# Reading a nanobody interface, edit by edit, on an EIIB protein

Our target is a protein from Lactobacillales that contains a phosphotransferase system EIIB component type 2/3 domain. The site we will look at is a patchwork of helices and loops, largely nonpolar, with a few charged residues.

Here is the target sequence: MKIILVCCGSGVATSPQVANKINDFLADKELDDVVQAEPHPVETAKSRIETNPNIIVYVGIAPADDDLRETIEENNVTEIVGVPWLTGIGENEANAKVLAAVELATQKPTQ

And here is our starting nanobody: EVQLVESGGGLVQPGGSLTLSCAASGFTSSSPFDAWYRQAPGKKRELVAGIIREGKIIYMDSVKGRFTISRDNAKNSVYLQMNSLRAEDTAVYYCARWELDDDEGYEEFHWGQGTLVTVSS

Folding the sequences together gives this model.
Amino acid sequence: MKIILVCCGSGVATSPQVANKINDFLADKELDDVVQAEPHPVETAKSRIETNPNIIVYVGIAPADDDLRETIEENNVTEIVGVPWLTGIGENEANAKVLAAVELATQKPTQ
Amino acid sequence: EVQLVESGGGLVQPGGSLTLSCAASGFTSSSPFDAWYRQAPGKKRELVAGIIREGKIIYMDSVKGRFTISRDNAKNSVYLQMNSLRAEDTAVYYCARWELDDDEGYEEFHWGQGTLVTVSS
Repeated sequence: MKIILVCCGSGVATSPQVANKINDFLADKELDDVVQAEPHPVETAKSRIETNPNIIVYVGIAPADDDLRETIEENNVTEIVGVPWLTGIGENEANAKVLAAVELATQKPTQ
Repeated sequence: EVQLVESGGGLVQPGGSLTLSCAASGFTSSSPFDAWYRQAPGKKRELVAGIIREGKIIYMDSVKGRFTISRDNAKNSVYLQMNSLRAEDTAVYYCARWELDDDEGYEEFHWGQGTLVTVSS
């Protein structure tokens, strides 16, 4: 099971809302048996990404700071800012980024 | 040319109140999301409160009932009223504006420089 890690800070109220929107989209695309979004405190994000290779996407409520971004890049995780799922604006583009990351993680490129 | 400038931070006793202000300038389109974030020493930046375009408001759980976000479109300003302040609220507070360029699909996230709030006896 691949994981989309959703982190909105030490308070998790918006993380479940974003995770639910992503999981609804994944279910609509019949991908909910391959990947799921999981809400977690942002303080745990670095350790989770470093220790769990099933994490393929990081979704924050703001762009990651330099330290976390380095970890994201080193582990080949895709970063997506989750504001579109809260606002409903730009949600199609955010969902497309999720699909692209899932396809990359579950299908290897040629060569 | 775009700017977000915070003001109103300072030292306050537990149980006290502060009002933070964020003046926006140089923006040419309406924002779908105006927000306040905070960053305590040694911690990650976290969302405190946000206003979505249609007036929907979001708060982190620990500030609900104590903090109020508001917007004054005439002054192009966003405010955070903080009441019943606690030591745990000590942080640098940043206002932020997220924009999506519908023509290009481009995303821009803008930060202010931050204003320090210290809650201490």

We number each chain sequentially, without an antibody scheme. Keep two stretches of the target in mind. The loop holding Ile61, Ala62 and Pro63 meets the nanobody's framework, while the stretch from Val81 to Lys97 faces its binding loops, the CDRs. Every structure and binding effect you will meet is computed rather than measured.

We compare each variant with the parent, meaning the best design so far. Edits are always on the nanobody.

## 1. Leucine in place of Trp98

We begin in CDR3, where Trp98 rests against the target's Val83 and Pro84. With leucine, predicted affinity is far lower. The model cannot place this variant reliably, probably because leucine cannot cover the nonpolar surface that the broad indole ring does.

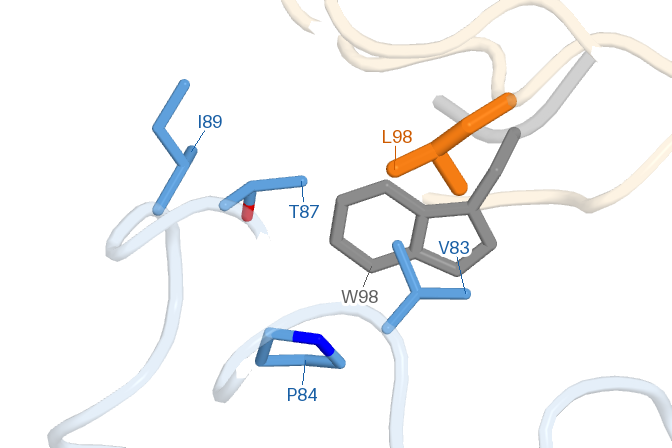
Leucine (orange) in place of Trp98 (gray), overlaid on the parent's pose, with target Val83, Pro84, Thr87 and Ile89 in blue. Each close-up shows one of several predicted models, with close polar atoms joined by dashes; the text goes by what most predictions agree on, which may be fewer bonds.

## 2. Leucine in place of Ile52

Over in CDR2, Ile52 touches the target's Thr87. Its isomer leucine is disfavored by the calculation, and no dependable binding geometry emerges. Since the size is unchanged, we might suspect shape: isoleucine branches at the beta carbon, and leucine one carbon farther out.

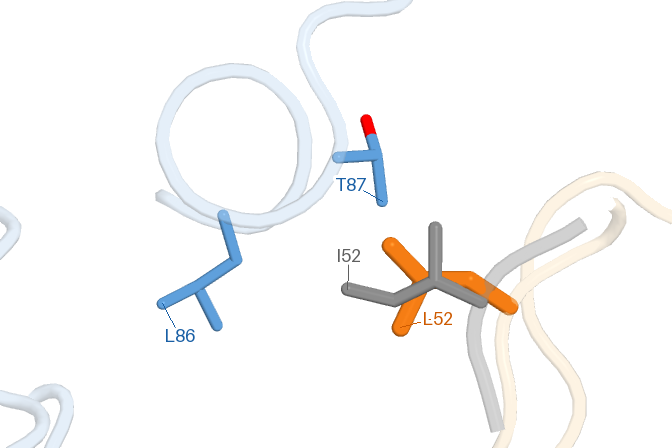
Leucine in place of Ile52, beside target Leu86 and Thr87.

## 3. Phenylalanine in place of Ile52

Now the same isoleucine, against target Thr87, gives way to an aromatic ring. This variant is much less likely to bind, by the model, and it too lacks a settled pose. Perhaps the position needs a compact, beta-branched residue. Our parent is still the starting design.

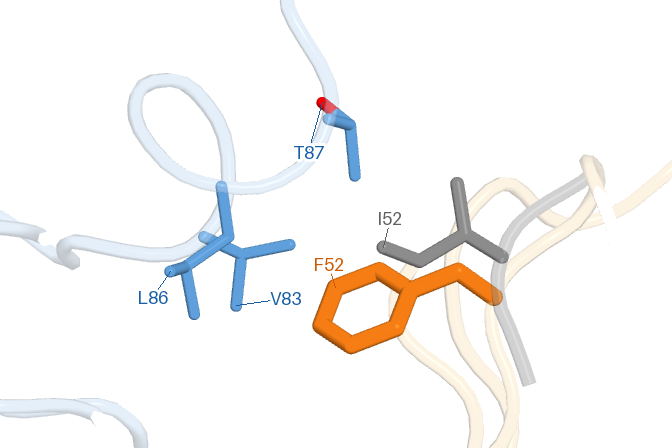
Phenylalanine in place of Ile52, with target Val83, Leu86 and Thr87.

## 4. Phenylalanine in place of Leu100

Leu100, in CDR3, leans on the target's Ile89. The predicted effect of phenylalanine is positive, and this variant becomes the parent. The ring keeps Ile89 and reaches target Gly90 and Glu93, while the nanobody's Trp98 also meets Ile89. That wider packing plausibly outweighs a new approach of like charges, between nanobody Asp102 and target Glu93.

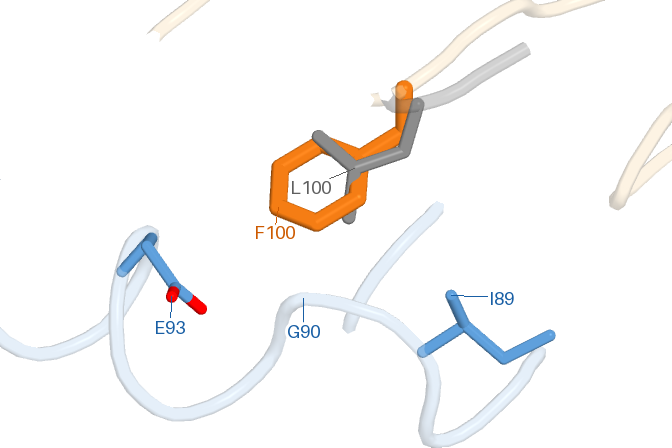
Phenylalanine in place of Leu100, with target Ile89, Gly90 and Glu93.

## 5. Tyrosine in place of Phe33

Phe33 in CDR1 lies against target Val83 and Thr87. Adding a hydroxyl leaves predicted affinity about the same, so we keep the parent. Tyrosine touches the same pair, suggesting that the ring is what counts, though nanobody Phe109 loses contact with target Val81 and Val83.

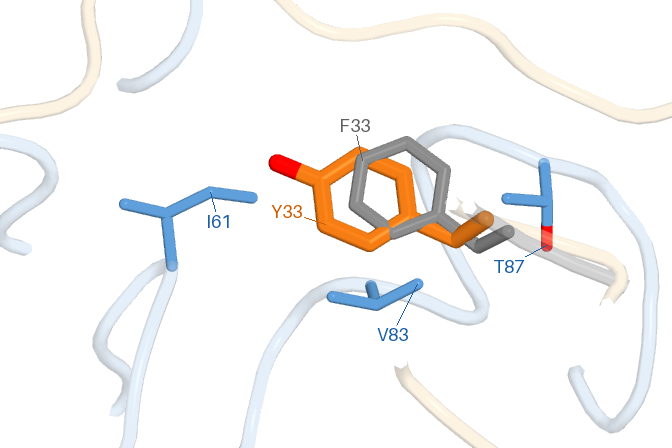
Tyrosine in place of Phe33, near target Ile61, Val83 and Thr87.

## 6. Threonines in place of Ile52 and Glu104

Here two edits come together. Ile52 contacts target Thr87, whereas Glu104 in CDR3 has no lasting partner on the target. The variant is predicted to bind more tightly, and both edits carry forward.

Thr52, small and beta-branched, still touches Thr87. Nanobody Lys56 gains a hydrogen bond to the backbone of target Leu86, and nanobody Asp102 is no longer close to target Glu93. A better-seated CDR2 or a less acidic CDR3 could be responsible, and we cannot credit either edit alone.

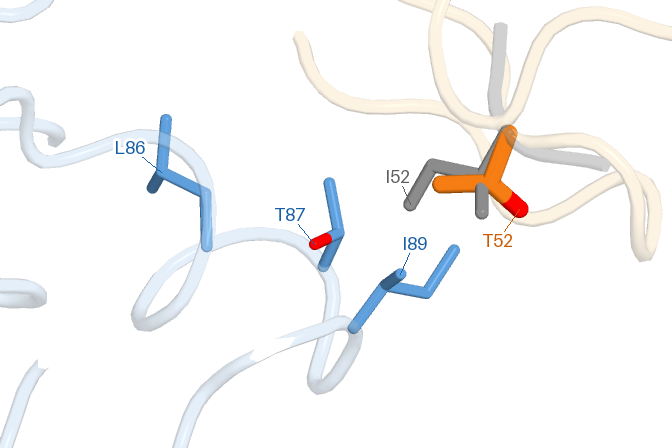
Threonine in place of Ile52, with target Leu86, Thr87 and Ile89.

## 7. Tryptophan in place of Ile58

In our new parent, Ile58 of CDR2 sits against target Leu86. Tryptophan here is disfavored by the calculation. It contacts target Thr14 instead, and the hydrogen bond from nanobody Lys56 disappears. The ring seems too bulky to preserve either link to Leu86.

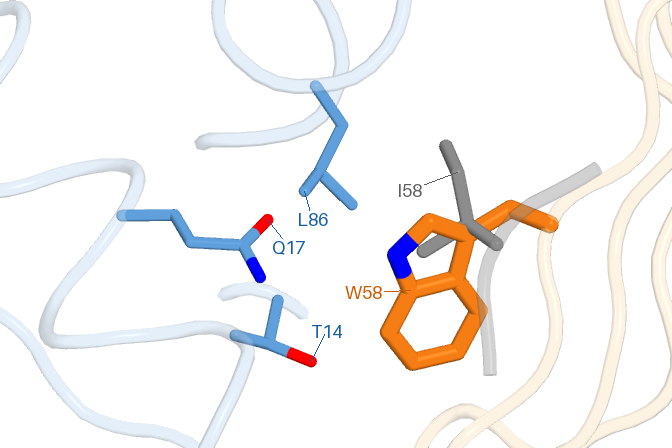
Tryptophan in place of Ile58, with target Thr14, Gln17 and Leu86.

## 8. Leucine in place of Trp98, proline in place of Phe100

Back in CDR3, Trp98 covers target Val83, Pro84 and Ile89, and Phe100 meets target Gly90 and Glu93. Replacing both has a strongly negative predicted effect, and the model finds no convincing pose. Leucine at 98 was already very costly by itself, so we cannot tell how much the proline contributes.

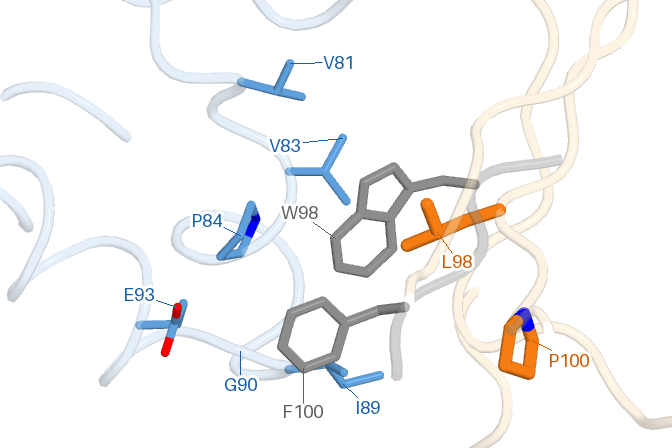
Leucine in place of Trp98 and proline in place of Phe100, overlaid on the parent's pose, with target Val83, Pro84, Ile89, Gly90 and Glu93.

## 9. Tyrosine in place of Pro32

Pro32 in CDR1 rests on target Ile89. With tyrosine, predicted affinity is higher, and we have a new parent. Yet tyrosine only grazes Ile89. Elsewhere, nanobody Phe100 picks up Ile89, while nanobody Lys44 loses its packing against target Asp65. These contacts do not clearly explain the gain, though removing proline might let the loop settle differently.

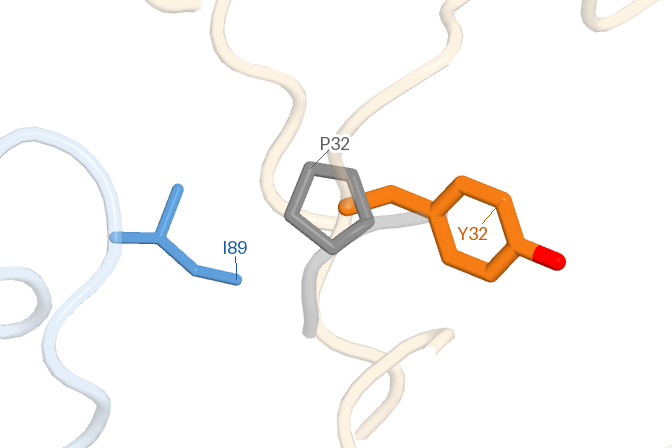
Tyrosine in place of Pro32, near target Ile89.

## 10. Isoleucine in place of Lys56

Recall that Lys56 in CDR2 donates a hydrogen bond to the target's backbone at Leu86. The isoleucine variant is predicted to bind more weakly. It packs against target Thr87 and Ile89, but its side chain cannot make that bond. Contacts shift in CDR3 as well, where Phe100 loses target Gly90 and Glu93. Apparently the new packing does not repay those losses.

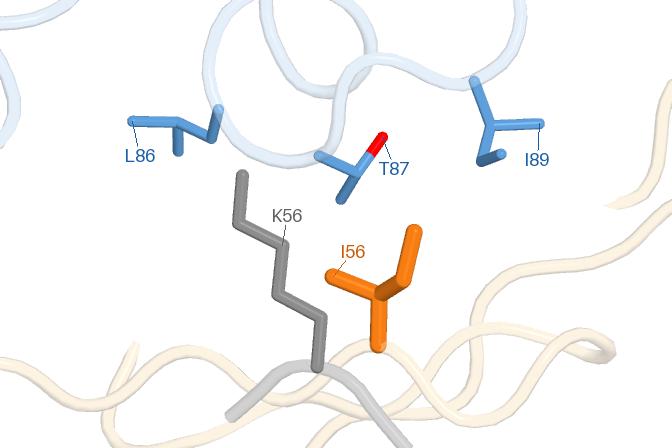
Isoleucine in place of Lys56, with target Leu86, Thr87 and Ile89.

## 11. Isoleucine in place of Phe33

We return to Phe33, against target Val83 and Thr87, with an aliphatic replacement. Predicted affinity is far lower, and the pose becomes uncertain. Since tyrosine was tolerated, the likely requirement is a flat aromatic face, beyond simple hydrophobicity.

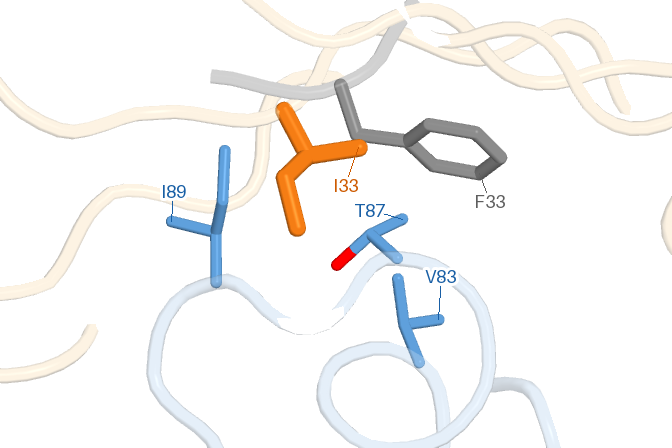
Isoleucine in place of Phe33, with target Val83, Thr87 and Ile89.

## 12. Phenylalanine in place of Tyr32

This edit takes the hydroxyl from Tyr32, which just brushes target Ile89. The predicted effect is roughly neutral, and tyrosine stays. Phenylalanine makes the same glancing contact, and nanobody Phe109 loses target Val83. The hydroxyl appears to contribute little.

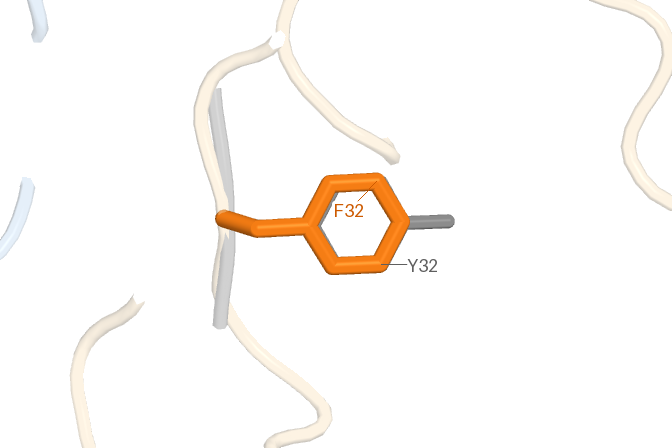
Phenylalanine in place of Tyr32, with no target residue close enough to draw.

## 13. Threonine in place of Phe33, lysine in place of Phe100

Phe33 touches target Val83 and Thr87, while Phe100 spans target Ile89, Gly90 and Glu93. The polar pair is heavily disfavored by the calculation, leaving no trustworthy pose. Lysine could in principle pair with Glu93, but losing two rings probably dominates. We cannot separate their shares.

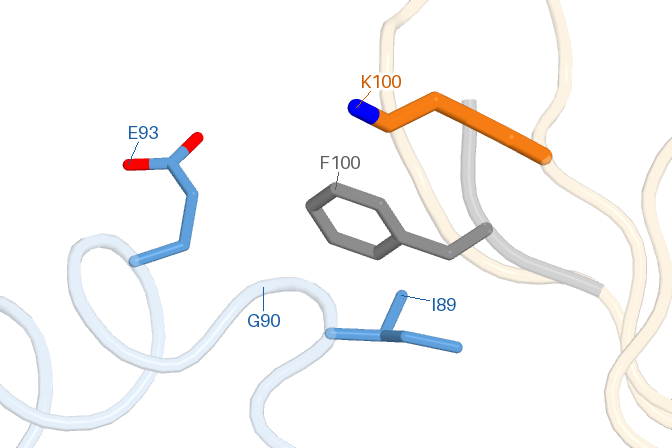
Lysine in place of Phe100, overlaid on the parent's pose, with target Ile89, Gly90 and Glu93.

## 14. Leucine in place of Ile58

What about exchanging isomers at Ile58, which contacts target Leu86? By the model, this variant is about as likely to bind as the parent, which we retain. Leucine keeps the Leu86 contact, so medium size seems to matter more here than branching.

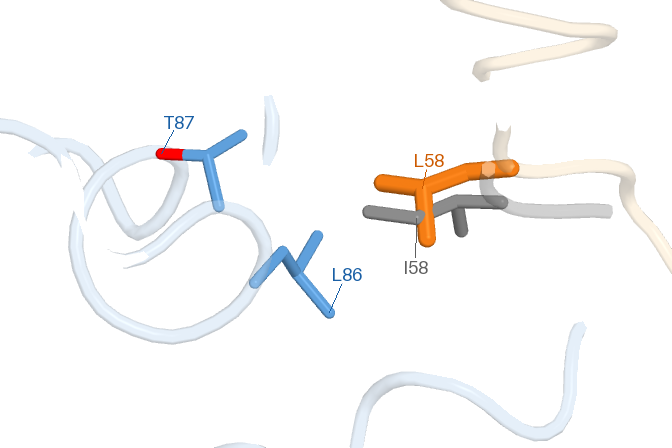
Leucine in place of Ile58, beside target Leu86 and Thr87.

## 15. Tryptophan in place of Glu107

Glu107 in CDR3 forms a salt bridge with target Lys97. The predicted effect of tryptophan is negative. The new ring does reach target Val81, Val83, Pro84 and Ile89, but the salt bridge is gone. Nanobody Trp98 trades Pro84 and Ile89 for the target's Ile61 loop, and nanobody Glu46 loses its hydrogen bond to target Ser10. It looks as though the two tryptophans compete for one patch.

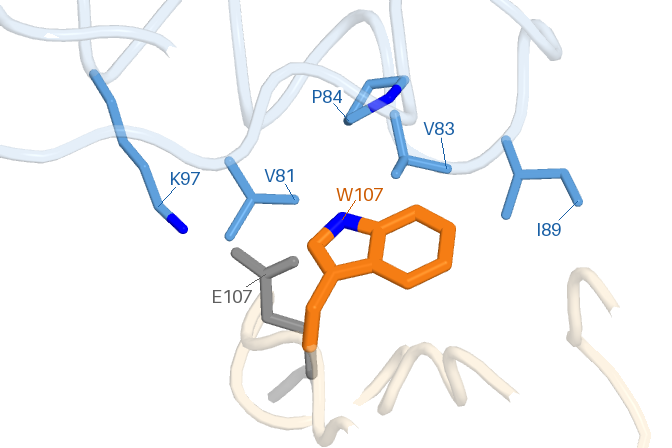
Tryptophan in place of Glu107, with target Val81, Val83, Pro84, Ile89 and Lys97.

## 16. Lysine in place of Ser31

Ser31 in CDR1 scarcely reaches target Ile89. With lysine, predicted affinity is essentially unchanged, and the parent stands. The longer chain does lie against Ile89, but restraining such a flexible residue may cancel the benefit.

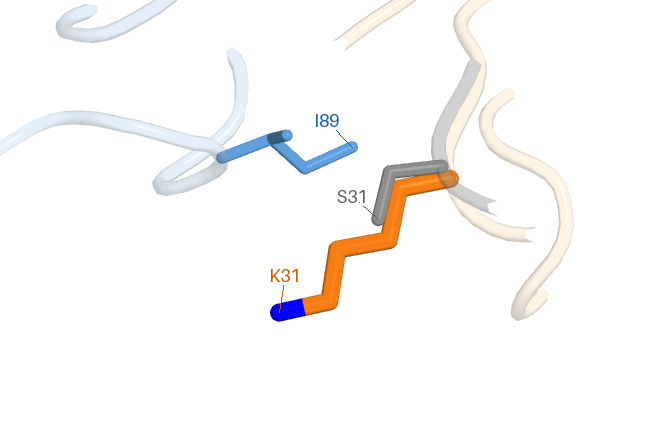
Lysine in place of Ser31, near target Ile89.

## What this target wants

The best design overall is variant 9, predicted to bind far more tightly than the start. It carries tyrosine in place of Pro32, threonines in place of Ile52 and Glu104, and phenylalanine in place of Leu100.

Here is its sequence: EVQLVESGGGLVQPGGSLTLSCAASGFTSSSYFDAWYRQAPGKKRELVAGITREGKIIYMDSVKGRFTISRDNAKNSVYLQMNSLRAEDTAVYYCARWEFDDDTGYEEFHWGQGTLVTVSS

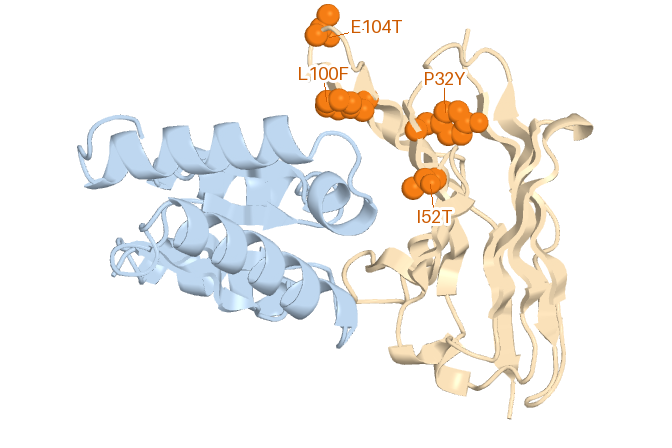
The final complex, with the target pale blue, the nanobody pale orange and side chains that differ from the start as orange spheres.

So what should we take away? The predictions favor aromatic rings at nanobody positions 33, 98 and 100, covering the target from Val83 to Glu93. In CDR2, they favor a compact, beta-branched residue at 52 and a medium aliphatic one at 58. At 32, tyrosine and phenylalanine serve about equally.

They also favor keeping two polar links, from nanobody Lys56 to the target's Leu86 backbone and from nanobody Glu107 to target Lys97. The nanobody's Tyr37, Leu47, Phe109 and Trp111 hold the target's Ile61 loop, and its Lys44 and Glu46 add polar contacts, although no variant tests these positions.

By the model, we should avoid removing the central rings, putting bulky aromatics at 52 or 58, and trading those polar links for extra hydrophobic contact.